Biochemist: The target is large ribosomal subunit protein bL33c: MAKGKDARVTVILECTRCVRNGVNKQSIGISRYITQKNRHNTPSRLELRKFCPRCYKHTIHGEIKK

The starting antibody Fv, numbered sequentially along each chain, is: VH: QVQLVQSGAEVKKPGASVKVSCKASGYTFTDATIHWVRQAPGQGLEWMGRIYIRNDLTKYAPRLQDRVTMTRDTSTSTVYMELSSLRSEDTAVYYCARDINFDWKYWGQGTTVTVSS VL: DVVMTQSPLSLPVTLGQPASISCKSSQSLLDSGGNTELNWFQQRPGQSPRRLIYEISNRASGVPDRFSGSGSGTDFTLKISRVEAEDVGVYYCMQDGGFLTTFGQGTRLEIK

The two are predicted to dock like this:
Amino acid sequence: MAKGKDARVTVILECTRCVRNGVNKQSIGISRYITQKNRHNTPSRLELRKFCPRCYKHTIHGEIKK
Amino acid sequence: QVQLVQSGAEVKKPGASVKVSCKASGYTFTDATIHWVRQAPGQGLEWMGRIYIRNDLTKYAPRLQDRVTMTRDTSTSTVYMELSSLRSEDTAVYYCARDINFDWKYWGQGTTVTVSS
Amino acid sequence: DVVMTQSPLSLPVTLGQPASISCKSSQSLLDSGGNTELNWFQQRPGQSPRRLIYEISNRASGVPDRFSGSGSGTDFTLKISRVEAEDVGVYYCMQDGGFLTTFGQGTRLEIK
């Protein structure tokens, strides 16, 4: 059975391995991706393996809690 | 100077729960992931799970997933690992380890948990 | 789940002789960016684990150059060129590139 539009939500995934550069206010210290998930099929926080340009490695990016 | 200081040894009965603490100092607490690794007497290292401190995001080993909970308190820079429904095979030394950018250099001193009737 | 299998599990060695420990993963550890998060840890009796090698072959700070790592894909090796008395302990490979972290069973190095 197909889920309606209300089941899809936009989430932000954040690298779990980045070290923030606290001395450079203009630096983006943490890698983030925007994606969608079906909240009924994936009710817990989403984790995906994505390239992190800060770490120069593929890392686990986890859903930000609002 | 980076330190991870764990709570003291525990003796528990089967079916009880244990909560081990790991207090961090010497670095920005929210920059890290903290792993928990245990070691039964005479046995190898077993990864239990991790908590990404900034977002309170956890991942647990499948064998332990229904019995383990990891939490943190950013005001005291402390991570907690709670293991419920204890069995004799949960007798082990429990370690916390700091992970920043894949660097597992710093470990706690270990906490011995003994489960006996 | 990525299973890490070490051999041998017990390794008696004469002082001053080389030692070699194998670690095999159940799937390739090479990621699409060319990185492999394969580590080696040493645990001396009564101590917390200590990282020796990261990313297959890089020695961690303070690790003597008699320790070296090699391998690729699913097959990895830790070598000690000349075993010293202080090398007694258990050695673990570990992968940390995926959703889960897994250790090998450990190899107990003893002086015979």

Structural biologist: Every structure and binding effect we discuss is computed, not measured.

Biochemist: What happens with H:Y52W in the heavy chain and L:G33I in the light?

Structural biologist: H:Y52 hydrogen-bonds to the target's E14 and C15 backbone and rests on T16, while L:G33 grazes H58. Predicted binding is stronger, and both substitutions are kept. The tryptophan covers E14, T16 and G62, and the isoleucine meets F51, K57 and H58. Either could help by burying more surface.

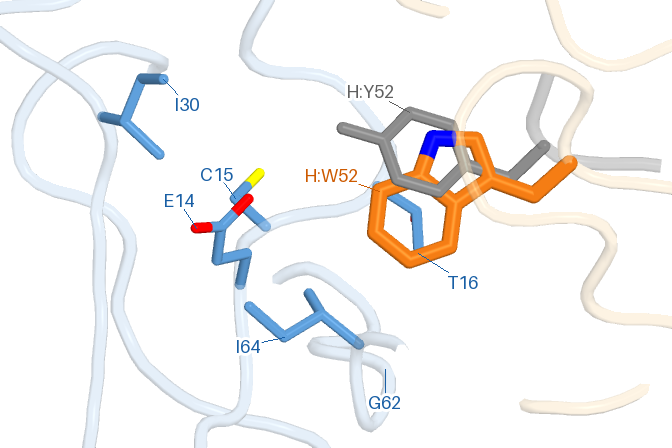
H:Y52W near E14, T16 and G62, with the old side chain gray, the new orange and target residues blue. These views use one predicted model apiece and draw its polar contacts as dashes; the text goes by what most predictions agree on, which may be fewer bonds.

Biochemist: What about H:D99W with L:F99W?

Structural biologist: H:D99 forms a salt bridge with R17, and L:F99 lies against E47, L48 and I60. The calculation strongly disfavors this variant. It yields no reliable pose, so crowding by the tryptophans is only a guess.

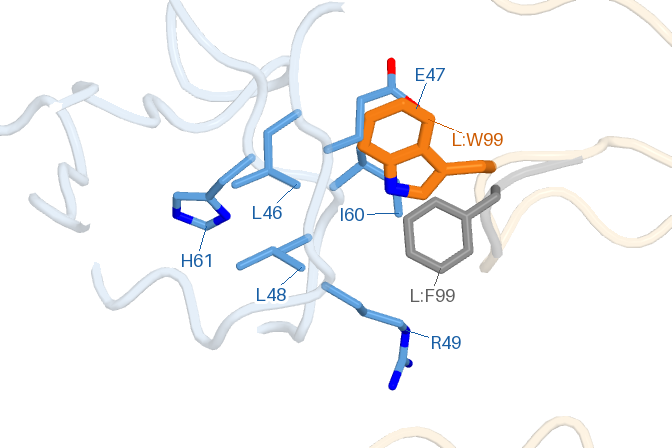
L:F99W overlaid on the earlier pose, near E47, L48 and I60.

Biochemist: And H:D99W with H:R50H?

Structural biologist: The original residues pair with R17 and E47, respectively. Predicted binding is far weaker, again without a dependable structure. The shared H:D99W is a suspect, but it is never tested alone.

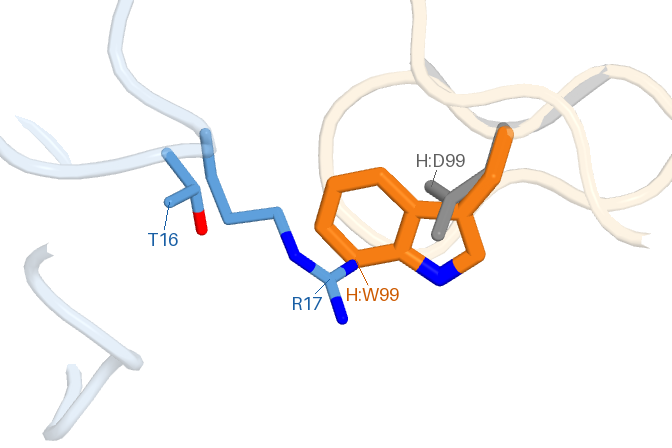
H:D99W overlaid on the earlier pose, beside T16 and R17.

Biochemist: How do H:T33I and L:S32E fare?

Structural biologist: H:T33 only brushes T16, as L:S32 does H58. The variant outperforms in silico and becomes the best design so far. H:I33 packs against R17, and H:R54 gains a salt bridge to E14 and a hydrogen bond to the C18 backbone. L:E32 still just skims H58, so the isoleucine seems the likelier contributor, though the two are not separated.

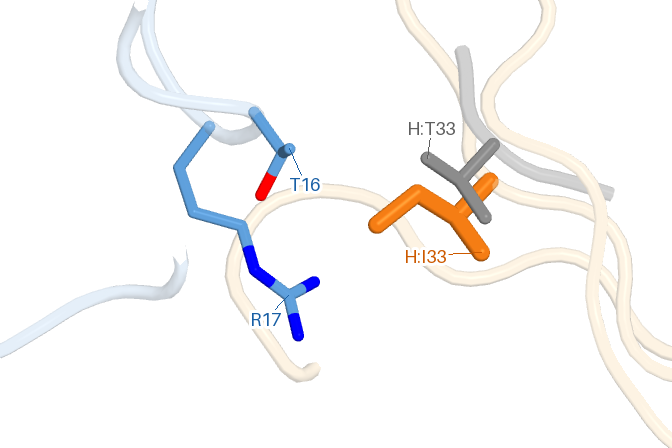
H:T33I beside T16 and R17.

Biochemist: What do H:R50A and H:N55W do?

Structural biologist: H:R50 pairs with E47, while H:N55 touches I64 and hydrogen-bonds through its backbone to R45. This variant is predicted to bind far more weakly. The new tryptophan adds contacts with E14, T16 and G62, but the pose shifts, H:W52 leaves E14 and G62, and the salt bridges from H:R50 and H:R54 disappear. Lost charge pairing and competition between the tryptophans may both matter.

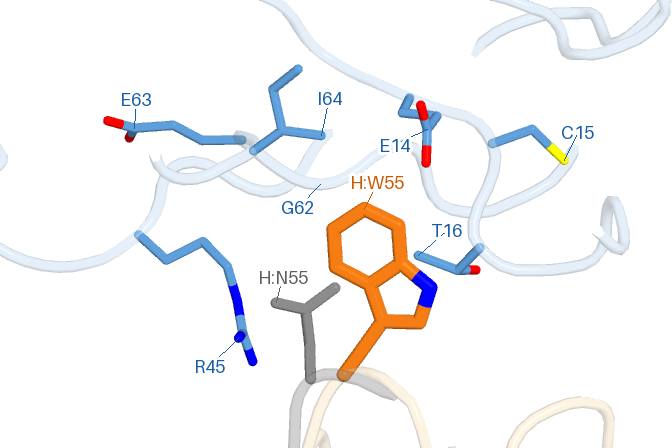
H:N55W near E14, T16, G62 and I64, with the old binder overlaid on the new pose.

Biochemist: And L:E32G with L:F99D?

Structural biologist: L:E32 hardly reaches H58, whereas L:F99 sits on E47, L48 and I60. Together the substitutions are predicted to be harmful. The glycine has no lasting contact, and the aspartate only grazes R49 and I60. Replacing a broad ring with a small acid near E47 plausibly costs packing and adds repulsion.

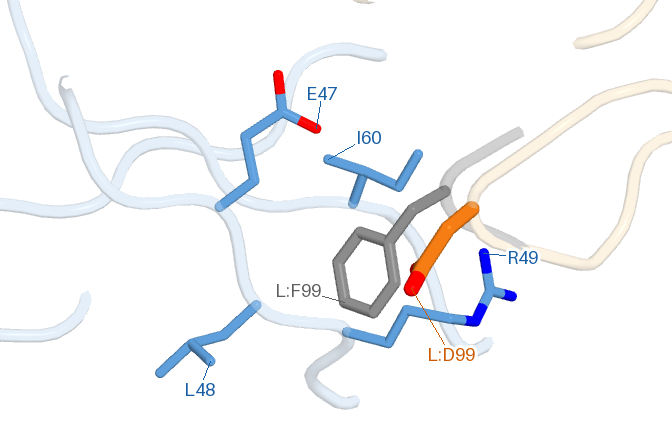
L:F99D near E47, L48, R49 and I60.

Biochemist: What about L:D31E alone?

Structural biologist: L:D31 makes a salt bridge with R49. The calculation favors the substitution, which is carried forward. Yet the longer glutamate has no stable target contact, and L:I33 loses its packing against K57. The contacts do not explain this gain.

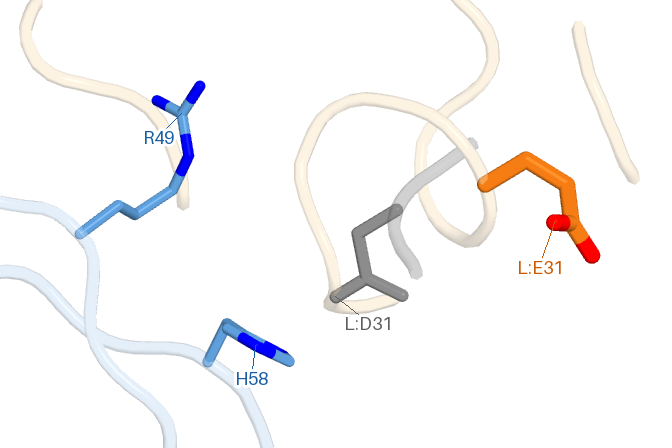
L:D31E near R49 and H58.

Biochemist: And L:F99Y?

Structural biologist: The phenylalanine now contacts E47, L48, R49 and I60. Predicted binding is about the same, so L:F99 stays. Tyrosine preserves that packing and adds a hydrogen bond to the R49 backbone, suggesting that the ring matters more than the extra bond.

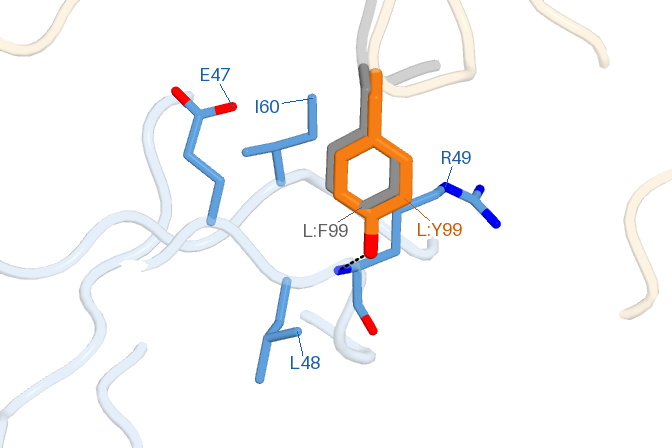
L:F99Y beside E47, L48, R49 and I60.

Biochemist: What comes of H:I100Y with H:F102P?

Structural biologist: H:I100 lightly touches V19, and H:F102 rests against R17 and T59. The pair underperforms in silico. Tyrosine packs against V19 and H:D103 pairs with R17, but proline makes no steady contact, H:I33 leaves R17, and H:R54 loses E14 and C18. Removing the ring or constraining the loop may outweigh the gains.

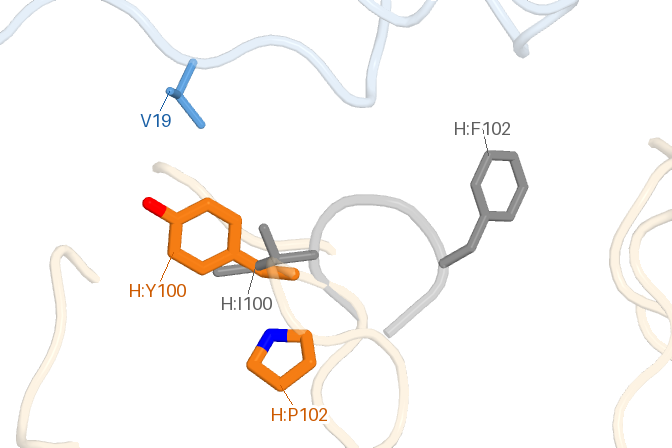
H:F102P and H:I100Y with V19, the old binder overlaid on the new pose.

Biochemist: How about H:D31M and H:L57H?

Structural biologist: H:D31 touches V19, and H:L57 fits against R45, E47 and G62. Predicted binding is much weaker. Methionine retains V19, but histidine loses G62, and the hydrogen bonds from H:N55 to K65 and H:D56 to R45 vanish. A polar ring may fit leucine's place poorly, though methionine could share the blame.

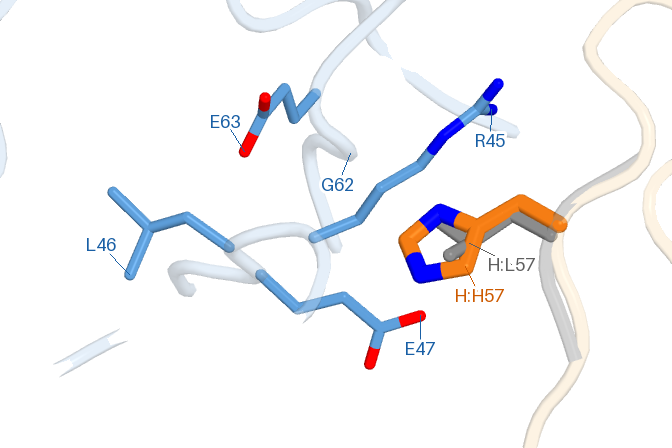
H:L57H near R45, E47 and G62.

Biochemist: And H:D31V with H:W52T?

Structural biologist: H:D31 lies against V19, while H:W52 spans E14, T16, G62 and I64. The variant is predicted to bind more weakly. Valine keeps V19, but threonine reaches only T16, and H:N55 loses I64 and K65. Threonine is probably too small to cover this patch.

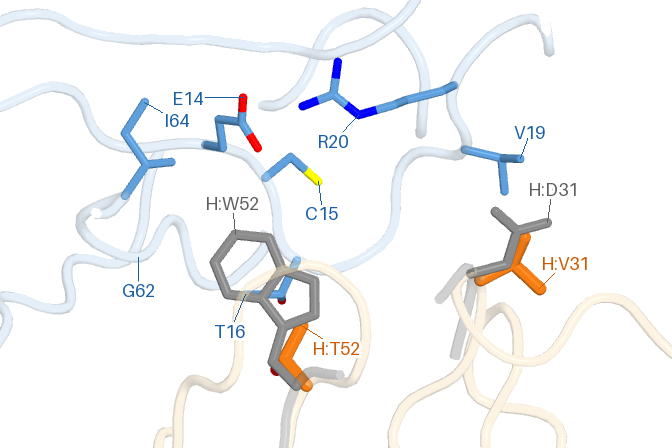
H:W52T and H:D31V near E14, T16, V19, G62 and I64.

Biochemist: What does H:D99Q do?

Structural biologist: It removes the aspartate that pairs with R17. The substitution is predicted to be harmless but offers no clear gain, so it is not kept. Glutamine packs against R17, and new contacts with C55 and Y56 appear elsewhere as H:R54 loses E14 and C18. The charge seems dispensable, so any trouble with tryptophan here may come from bulk.

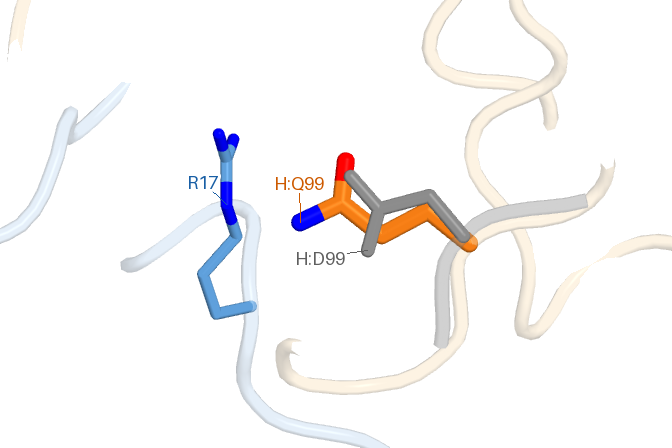
H:D99Q beside R17.

Biochemist: What about L:N35W with L:D96N?

Structural biologist: L:N35 touches K57 and hydrogen-bonds to the H58 backbone, and the backbone of L:D96 bonds to R17. The variant roughly matches the best design so far in silico and is not adopted. Tryptophan keeps the old contacts and adds packing against H58, but L:N96 only brushes R17, and L:E37 loses its salt bridge with K57. Gains and losses may cancel.

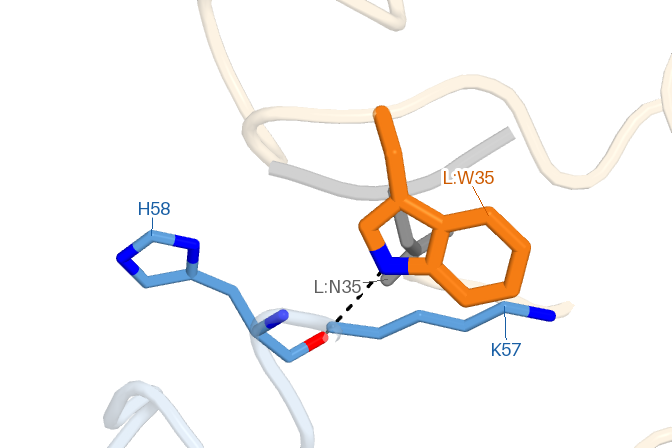
L:N35W beside K57 and H58.

Biochemist: And H:L57Q?

Structural biologist: The leucine sits against R45, E47 and G62. Its replacement is disfavored by the calculation. Glutamine keeps the first two and hydrogen-bonds to E47, but like histidine it loses G62. Nonpolar fit appears to be worth more here than an added hydrogen bond.

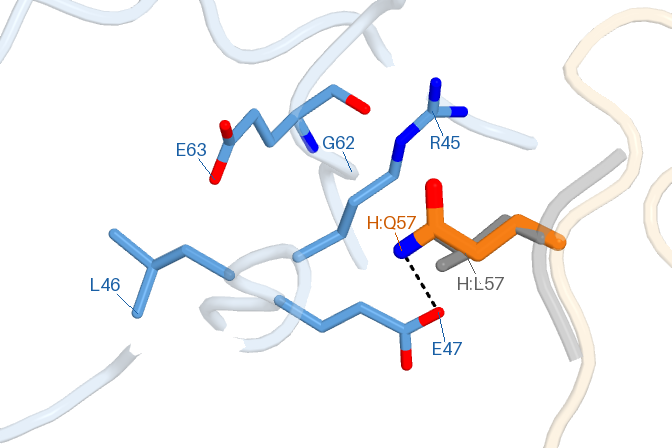
H:L57Q near R45, E47 and G62.

Biochemist: How do H:I100P and L:G34V fare?

Structural biologist: H:I100 skims V19, and L:G34 shares a backbone-to-backbone hydrogen bond with H58. The pair is predicted to be very harmful. Proline holds no stable contact, and valine loses the bond, merely grazing H58. Glycine may permit a backbone shape that valine resists, although proline could also distort its own loop.

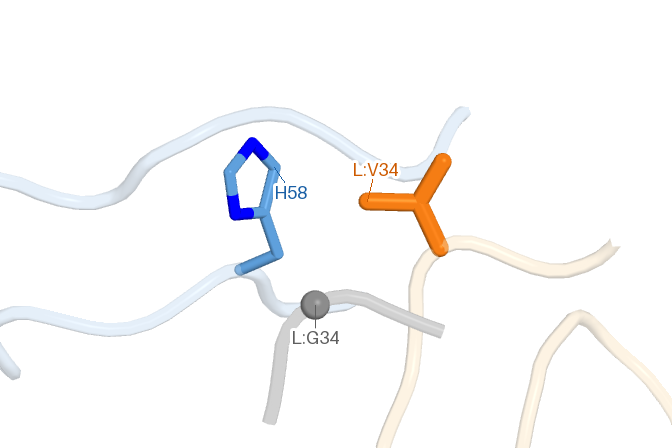
L:G34V beside H58.

Biochemist: Which design comes out best overall?

Structural biologist: The one carrying H:T33I, H:Y52W, L:D31E, L:S32E and L:G33I. It is predicted to bind far more tightly than the start, with moderate confidence in the modelled interface.

Its sequence is: VH: QVQLVQSGAEVKKPGASVKVSCKASGYTFTDAIIHWVRQAPGQGLEWMGRIWIRNDLTKYAPRLQDRVTMTRDTSTSTVYMELSSLRSEDTAVYYCARDINFDWKYWGQGTTVTVSS VL: DVVMTQSPLSLPVTLGQPASISCKSSQSLLEEIGNTELNWFQQRPGQSPRRLIYEISNRASGVPDRFSGSGSGTDFTLKISRVEAEDVGVYYCMQDGGFLTTFGQGTRLEIK

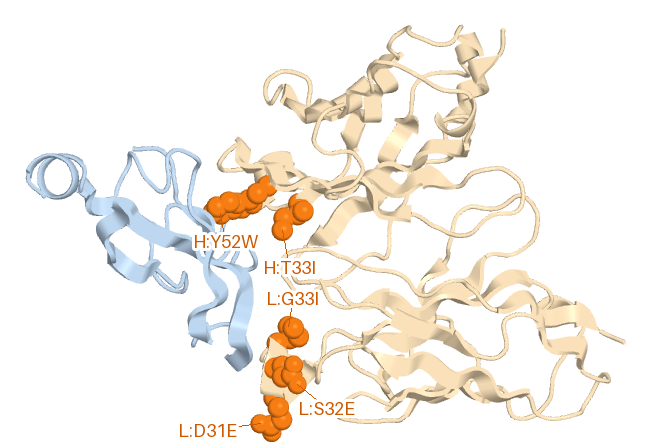
The final complex, with the target pale blue, the binder pale orange and side chains that differ from the start as orange spheres.

Biochemist: So what does this target want from a binder?

Structural biologist: The predictions favor well-fitted aromatic and nonpolar side chains: a broad ring at H:W52 over E14, T16, G62 and I64, leucine at H:L57 reaching G62, and phenylalanine or tyrosine at L:F99. Around R17, they favor designs with packing from H:I33 and H:F102, while H:D99 can be aspartate or glutamine. The preferred design also pairs H:R50 and H:K59 with E47, H:R54 with E14, and L:E37 and L:E55 with K57. It keeps L:G34 against the H58 backbone and benefits from L:E31 for unclear reasons.

The calculations argue against polar replacements for H:L57. With less certainty, because these substitutions come in pairs, they also disfavor shrinking H:W52, removing H:R50, putting tryptophan at H:D99 or H:N55, placing an acid at L:F99, branching L:G34, and introducing proline at H:I100 or H:F102.